Scientist: The target is an RNA 2',3'-cyclic phosphodiesterase from Chloroflexota: MNLRLFIAVELPEEWLAALARVQEALRVAGLDALRWTRPEGIHLTLKFLGEVPEERLAEVVQAMTRAAARARPFTLRLGQLGAFGGPQRPRVLWAGVEGELEALTRLWRALEAEVRPLGFPPERDTLAPHLTLARVPEPAQREVAGRLANVLPRVALPELPPLDVAAIALMRSLLSPGGARYQRLAVAPLARNSS

The starting nanobody, numbered sequentially rather than by an antibody scheme, is: EVQLVESGGGLVQPGGSLRLSCVGSGRDFSYNPEGWYRQAPGQEPEFLARILRDGETEYADSVKGRFTISRDLAKSTVYLQMDYLKPEDTAVYYCNAPLLGDPDSAWGQGTQVTVSS

How does it sit?

Colleague: All structures and binding effects here are computed, not measured. The binder's CDR3 lies against the target's strands: Asp102 and Asp104 pair with target Arg135, the loop's backbone hydrogen-bonds to target Arg4, and Pro103 rests on target Phe6 and Phe48. In CDR2, Arg50 pairs with target Glu51. Framework residues Tyr37, Pro45, Tyr94 and Trp107 cover the target's Leu175–Pro177 loop.

Scientist: After E34Y+E58W+D102Y, how well does this binder bind?

Colleague: Probably far less well, and no reliable pose emerges. Binder Glu58 had hydrogen-bonded to target Asn2, and Asp102 had paired with target Arg135. Swapping these acids for bulky aromatics may outweigh any relief from moving binder Glu34's charge away from target Glu51.

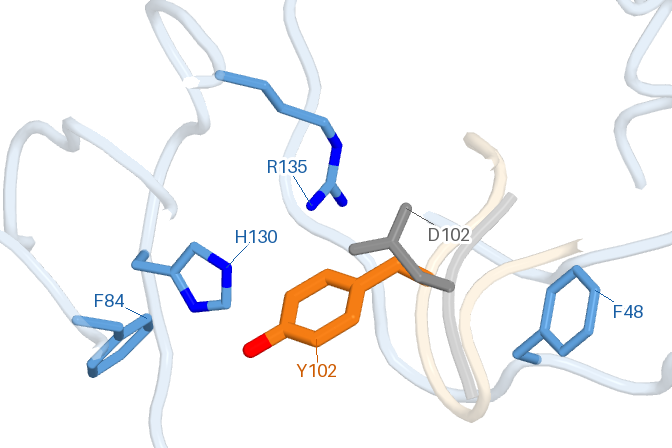
D102Y near target Phe48, His130 and Arg135, with the old side chain gray, the new one orange and target residues blue. Each close-up shows one of several predicted models, with close polar atoms joined by dashes; the text follows the consensus of the predictions, so the two can differ.

Scientist: Would L52F+L99P+D102S tighten or loosen the grip?

Colleague: Loosen it greatly, by prediction, leaving the placement uncertain. Binder Leu52 had touched target Glu51, and Leu99 target Arg135. Proline could distort CDR3, and serine cannot keep Asp102's salt bridge.

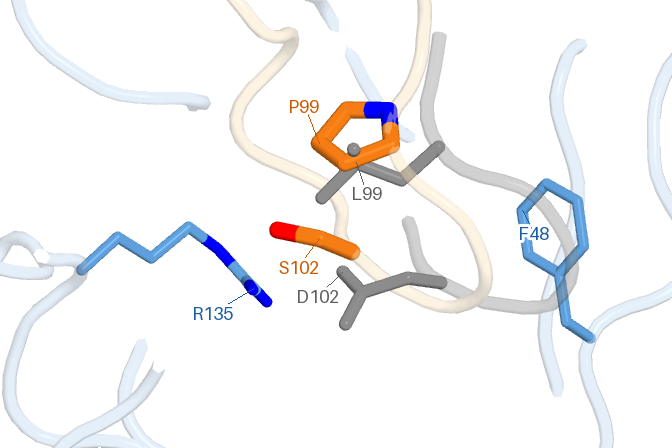
D102S and L99P laid onto the earlier pose, beside target Phe48 and Arg135.

Scientist: With R50D+D102P+S105H, does the binder become less sticky?

Colleague: Yes, it is modelled as far less sticky, without a dependable pose. Binder Asp50 would face the like-charged target Glu51, proline removes the charge at 102, and histidine might crowd target Leu175, where Ser105 sat. Any of these could hurt.

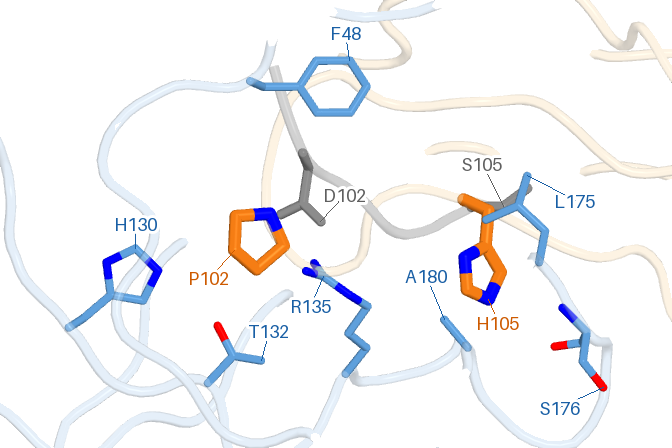
S105H and D102P laid onto the earlier pose, near target Phe48, Arg135 and Leu175.

Scientist: Is binding lost with R27Q+R50F+G101K?

Colleague: Yes, predicted binding declines, and the pose is unclear. Binder Gln27 removes a like charge near target Arg89, but Phe50 cannot pair with target Glu51. Lysine also adds bulk where binder Gly101 just grazed target Phe48 and Glu123.

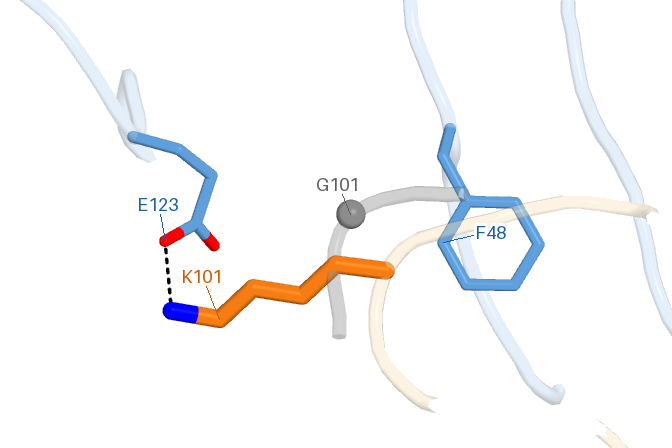
G101K beside target Phe48 and Glu123.

Scientist: How well does it bind after G101S+P103M, both in CDR3?

Colleague: Probably less well, with no trustworthy pose. Binder Pro103 had nestled against target Phe6 and Phe48, its backbone bonding to target Arg4 and Ser173. Methionine is hydrophobic too, but lacks the ring that may hold this turn. Losing glycine's freedom could also matter.

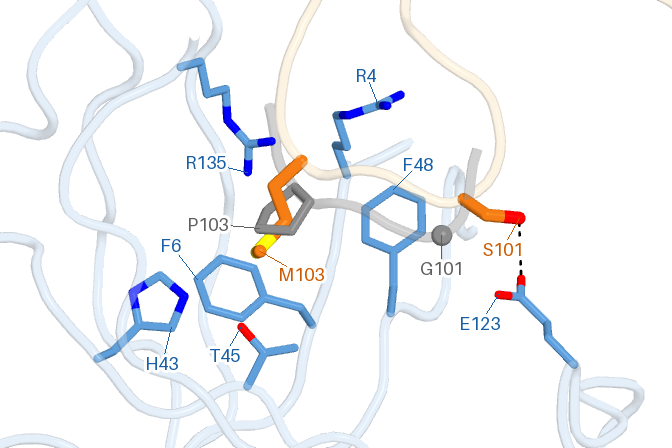
P103M and G101S near target Arg4, Phe6, Phe48 and Glu123.

Scientist: Would S30G+L99Y+D102E tighten or loosen the grip?

Colleague: Tighten it, the predictions say, making this the best design so far. Binder Glu102 keeps aspartate's bonds to target Arg4 and Arg135 with a longer side chain. Tyr99 gives up leucine's backbone bond to target Arg4 but still lies against Arg135, and aromatic rings often suit arginine's flat end. Position 30 has no steady contact either way. The credit cannot be divided.

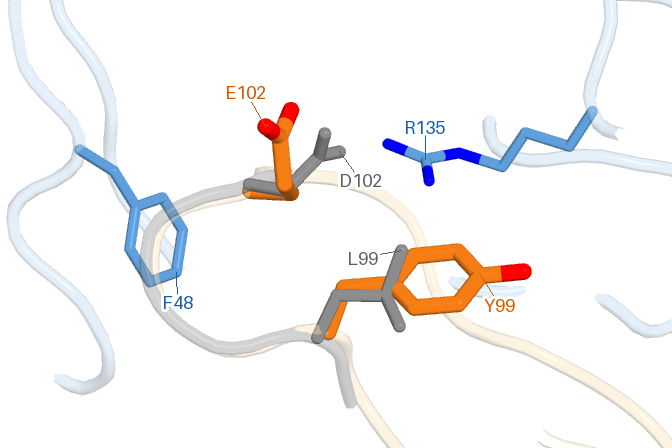
D102E and L99Y beside target Phe48 and Arg135.

Scientist: Building on that, does L52Y+P98E make it less sticky?

Colleague: No, it is predicted to be stickier, and both mutations stay. Binder Pro98 only brushed target Arg4, whereas Glu98 forms a salt bridge with it, plausibly worth the like charge of target Glu51 nearby. Tyr52 hardly reaches the target. Elsewhere, binder Glu1 gains bonds to target Arg35 and Glu138.

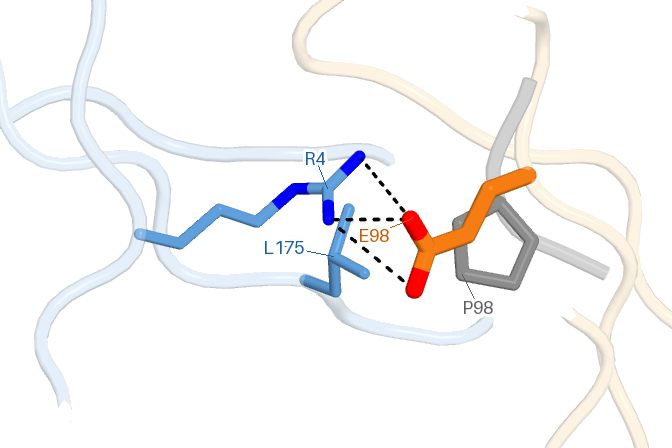
P98E beside target Arg4 and Leu175.

Scientist: Is binding lost with E58Y+E102V?

Colleague: Yes, computed binding falls sharply, and the pose becomes unreliable. Binder Glu58 had bonded to target Asn2, and Glu102 to target Arg135. Valine cannot form that salt bridge, which fits the earlier uncharged replacements at 102, though Tyr58 may share the blame.

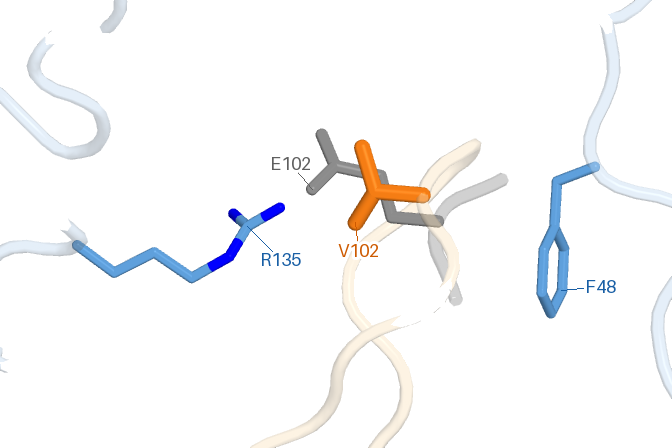
E102V beside target Phe48 and Arg135.

Scientist: After R50D+G101R+A106G, how well does it bind?

Colleague: Probably far worse, with no settled placement. Binder Asp50 again trades attraction to target Glu51 for likely repulsion. Arg101 brings bulk and positive charge toward an arginine-rich surface, while binder Ala106 had no steady contact to lose.

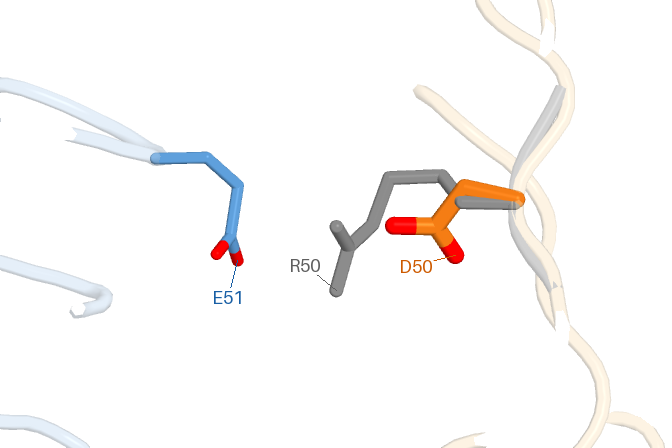
R50D laid onto the earlier pose, beside target Glu51.

Scientist: Would D28T+E98F+G101R tighten or loosen the grip?

Colleague: It is expected to loosen it greatly, and no pose is convincing. Binder Asp28 had no lasting contact, but phenylalanine cannot keep Glu98's salt bridge to target Arg4. Arg101 is also a suspect again.

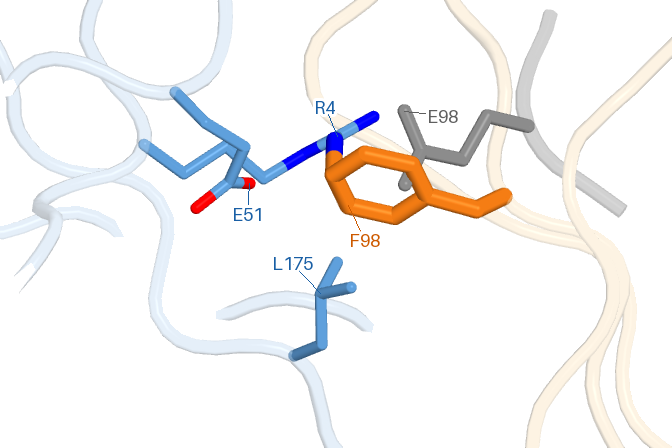
E98F near target Arg4, Glu51 and Leu175.

Scientist: Does D28P+E34M+E102D make it less sticky?

Colleague: Yes, far less in the prediction, with the pose in doubt. Neither binder Asp28 nor Glu34 held the target steadily. Aspartate shortens the reach from 102 toward target Arg135, yet it made that bridge in the starting design. Proline might instead disturb CDR1; the contacts don't settle it.

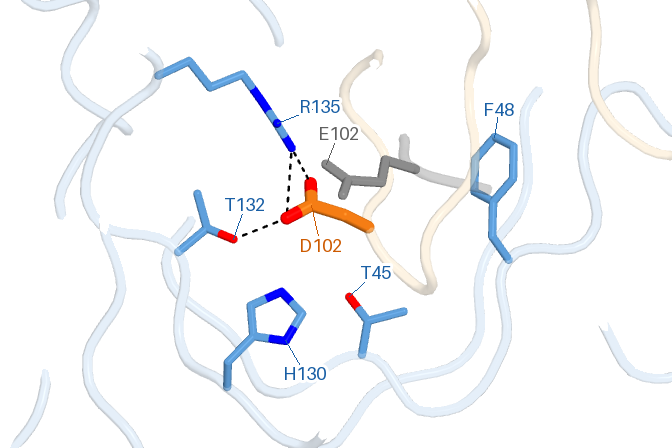
E102D near target Phe48, His130 and Arg135.

Scientist: Is binding lost with E34M+S105A?

Colleague: No, predicted binding improves, so this becomes the best design so far. Binder Ala105 loses serine's backbone bond to target Arg35 but stays against target Leu175, a hydrophobic partner suited to its methyl group. Met34, like the glutamate, has no steady contact. Either could help, and Met34 alone seems unlikely to explain the previous round.

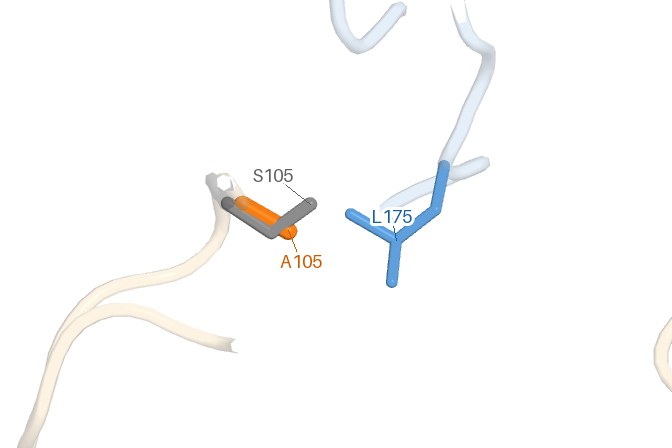
S105A beside target Leu175.

Scientist: How well does it bind after F29I+N32Y, in CDR1?

Colleague: Probably less well. Neither position holds the target before or after. Binder Glu1 switches from target Arg35 to Arg91, and binder Arg27 approaches that same Arg91, like charge to like. Any effect seems indirect.

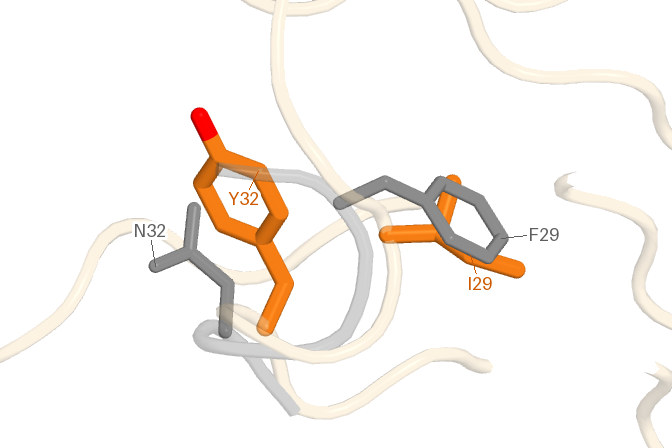
F29I and N32Y, with no target residue close enough to draw.

Scientist: Would G26L+Y52F tighten or loosen the grip?

Colleague: Loosen it greatly, as modelled. Binder Gly26 and Tyr52 lightly touched target Glu138 and Glu51, respectively, and their replacements make no steady contact. Binder Glu1 also loses its backbone bonds to target Val136 and Glu138. Leucine may displace the neighbouring N-terminus, though the missing tyrosine hydroxyl could contribute.

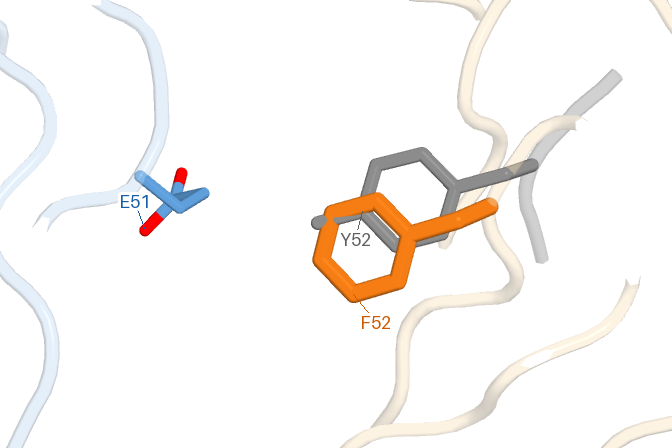
Y52F beside target Glu51.

Scientist: With F29I+N32Y+L100P, does it become less sticky?

Colleague: No, it is predicted to be stickier, and all three are kept. The CDR1 pair did worse alone, so L100P makes the difference in this setting. None of the three touches the target steadily, but proline may stiffen CDR3 in a useful shape. Binder Glu1 again trades target Arg35 for Arg91, now also pairing with Arg135.

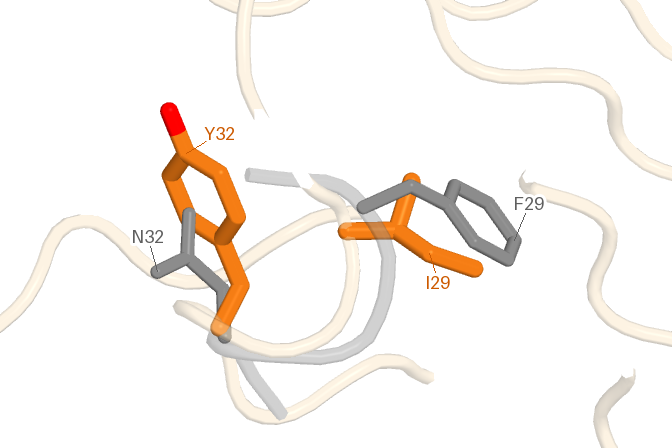
F29I and N32Y, with no target residue near enough to show.

Scientist: Is binding lost with E98D+Y99E?

Colleague: Yes, computed binding declines. Binder Asp98 keeps the salt bridge to target Arg4 but loses the packing. Glu99 pairs with target Arg91, giving up tyrosine's hydrogen bond to target Arg35 and its contact with Arg135. Binder Glu1 also loses its hold on target Arg135, Val136 and Glu138. Charge pairing apparently cannot make up for the lost fit.

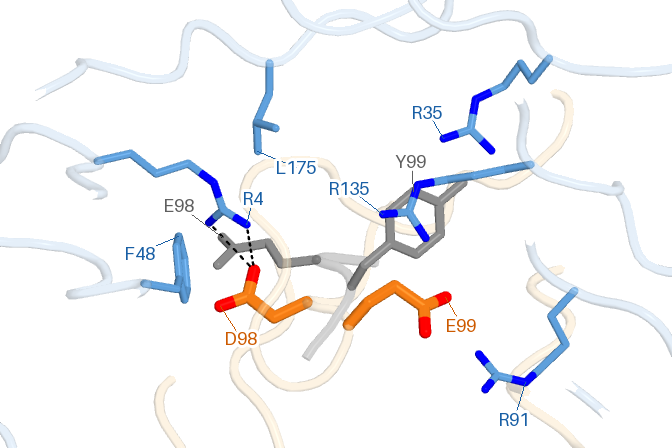
Y99E and E98D near target Arg4, Arg35, Arg91 and Arg135.

Scientist: Which design is best overall?

Colleague: The one carrying F29I+S30G+N32Y+E34M+L52Y+P98E+L99Y+L100P+D102E+S105A. It has a confidently modelled interface and is predicted to bind far better than the start: EVQLVESGGGLVQPGGSLRLSCVGSGRDIGYYPMGWYRQAPGQEPEFLARIYRDGETEYADSVKGRFTISRDLAKSTVYLQMDYLKPEDTAVYYCNAEYPGEPDAAWGQGTQVTVSS

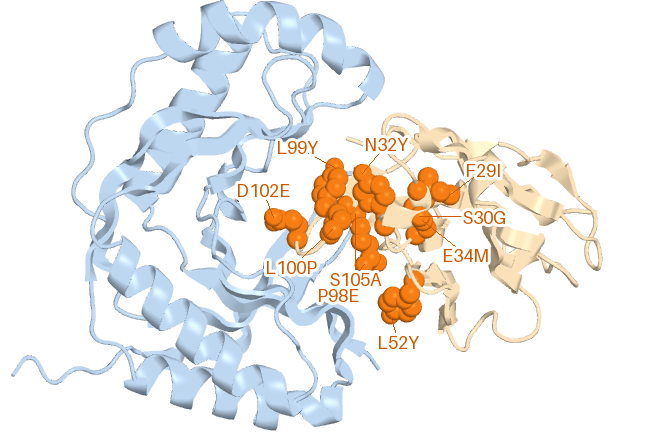
The final complex, target pale blue and binder pale orange, with changed side chains as orange spheres.

Scientist: So what does this target want from a binder?

Colleague: The predictions favor acids and snug packing along its arginine-rich face. In CDR3, that means Glu98 against target Arg4, Tyr99 against target Arg35 and Arg135, Pro103 on target Phe6 and Phe48, and a small Ala105 on target Leu175, with Pro100 perhaps shaping the loop. They favor glutamate at binder position 102, although only its backbone bond to target Arg4 persists in the final model.

Around that core, they favor keeping binder Arg50 opposite target Glu51, Glu58 by target Asn2, Glu1 against target Arg91 and Arg135, and the framework's aromatic rings over the target's Leu175–Pro177 loop. They disfavor uncharged residues at binder position 102, losing Arg50, and replacing Gly101 or Gly26. Those mutations always came with others, so each warning is an inference.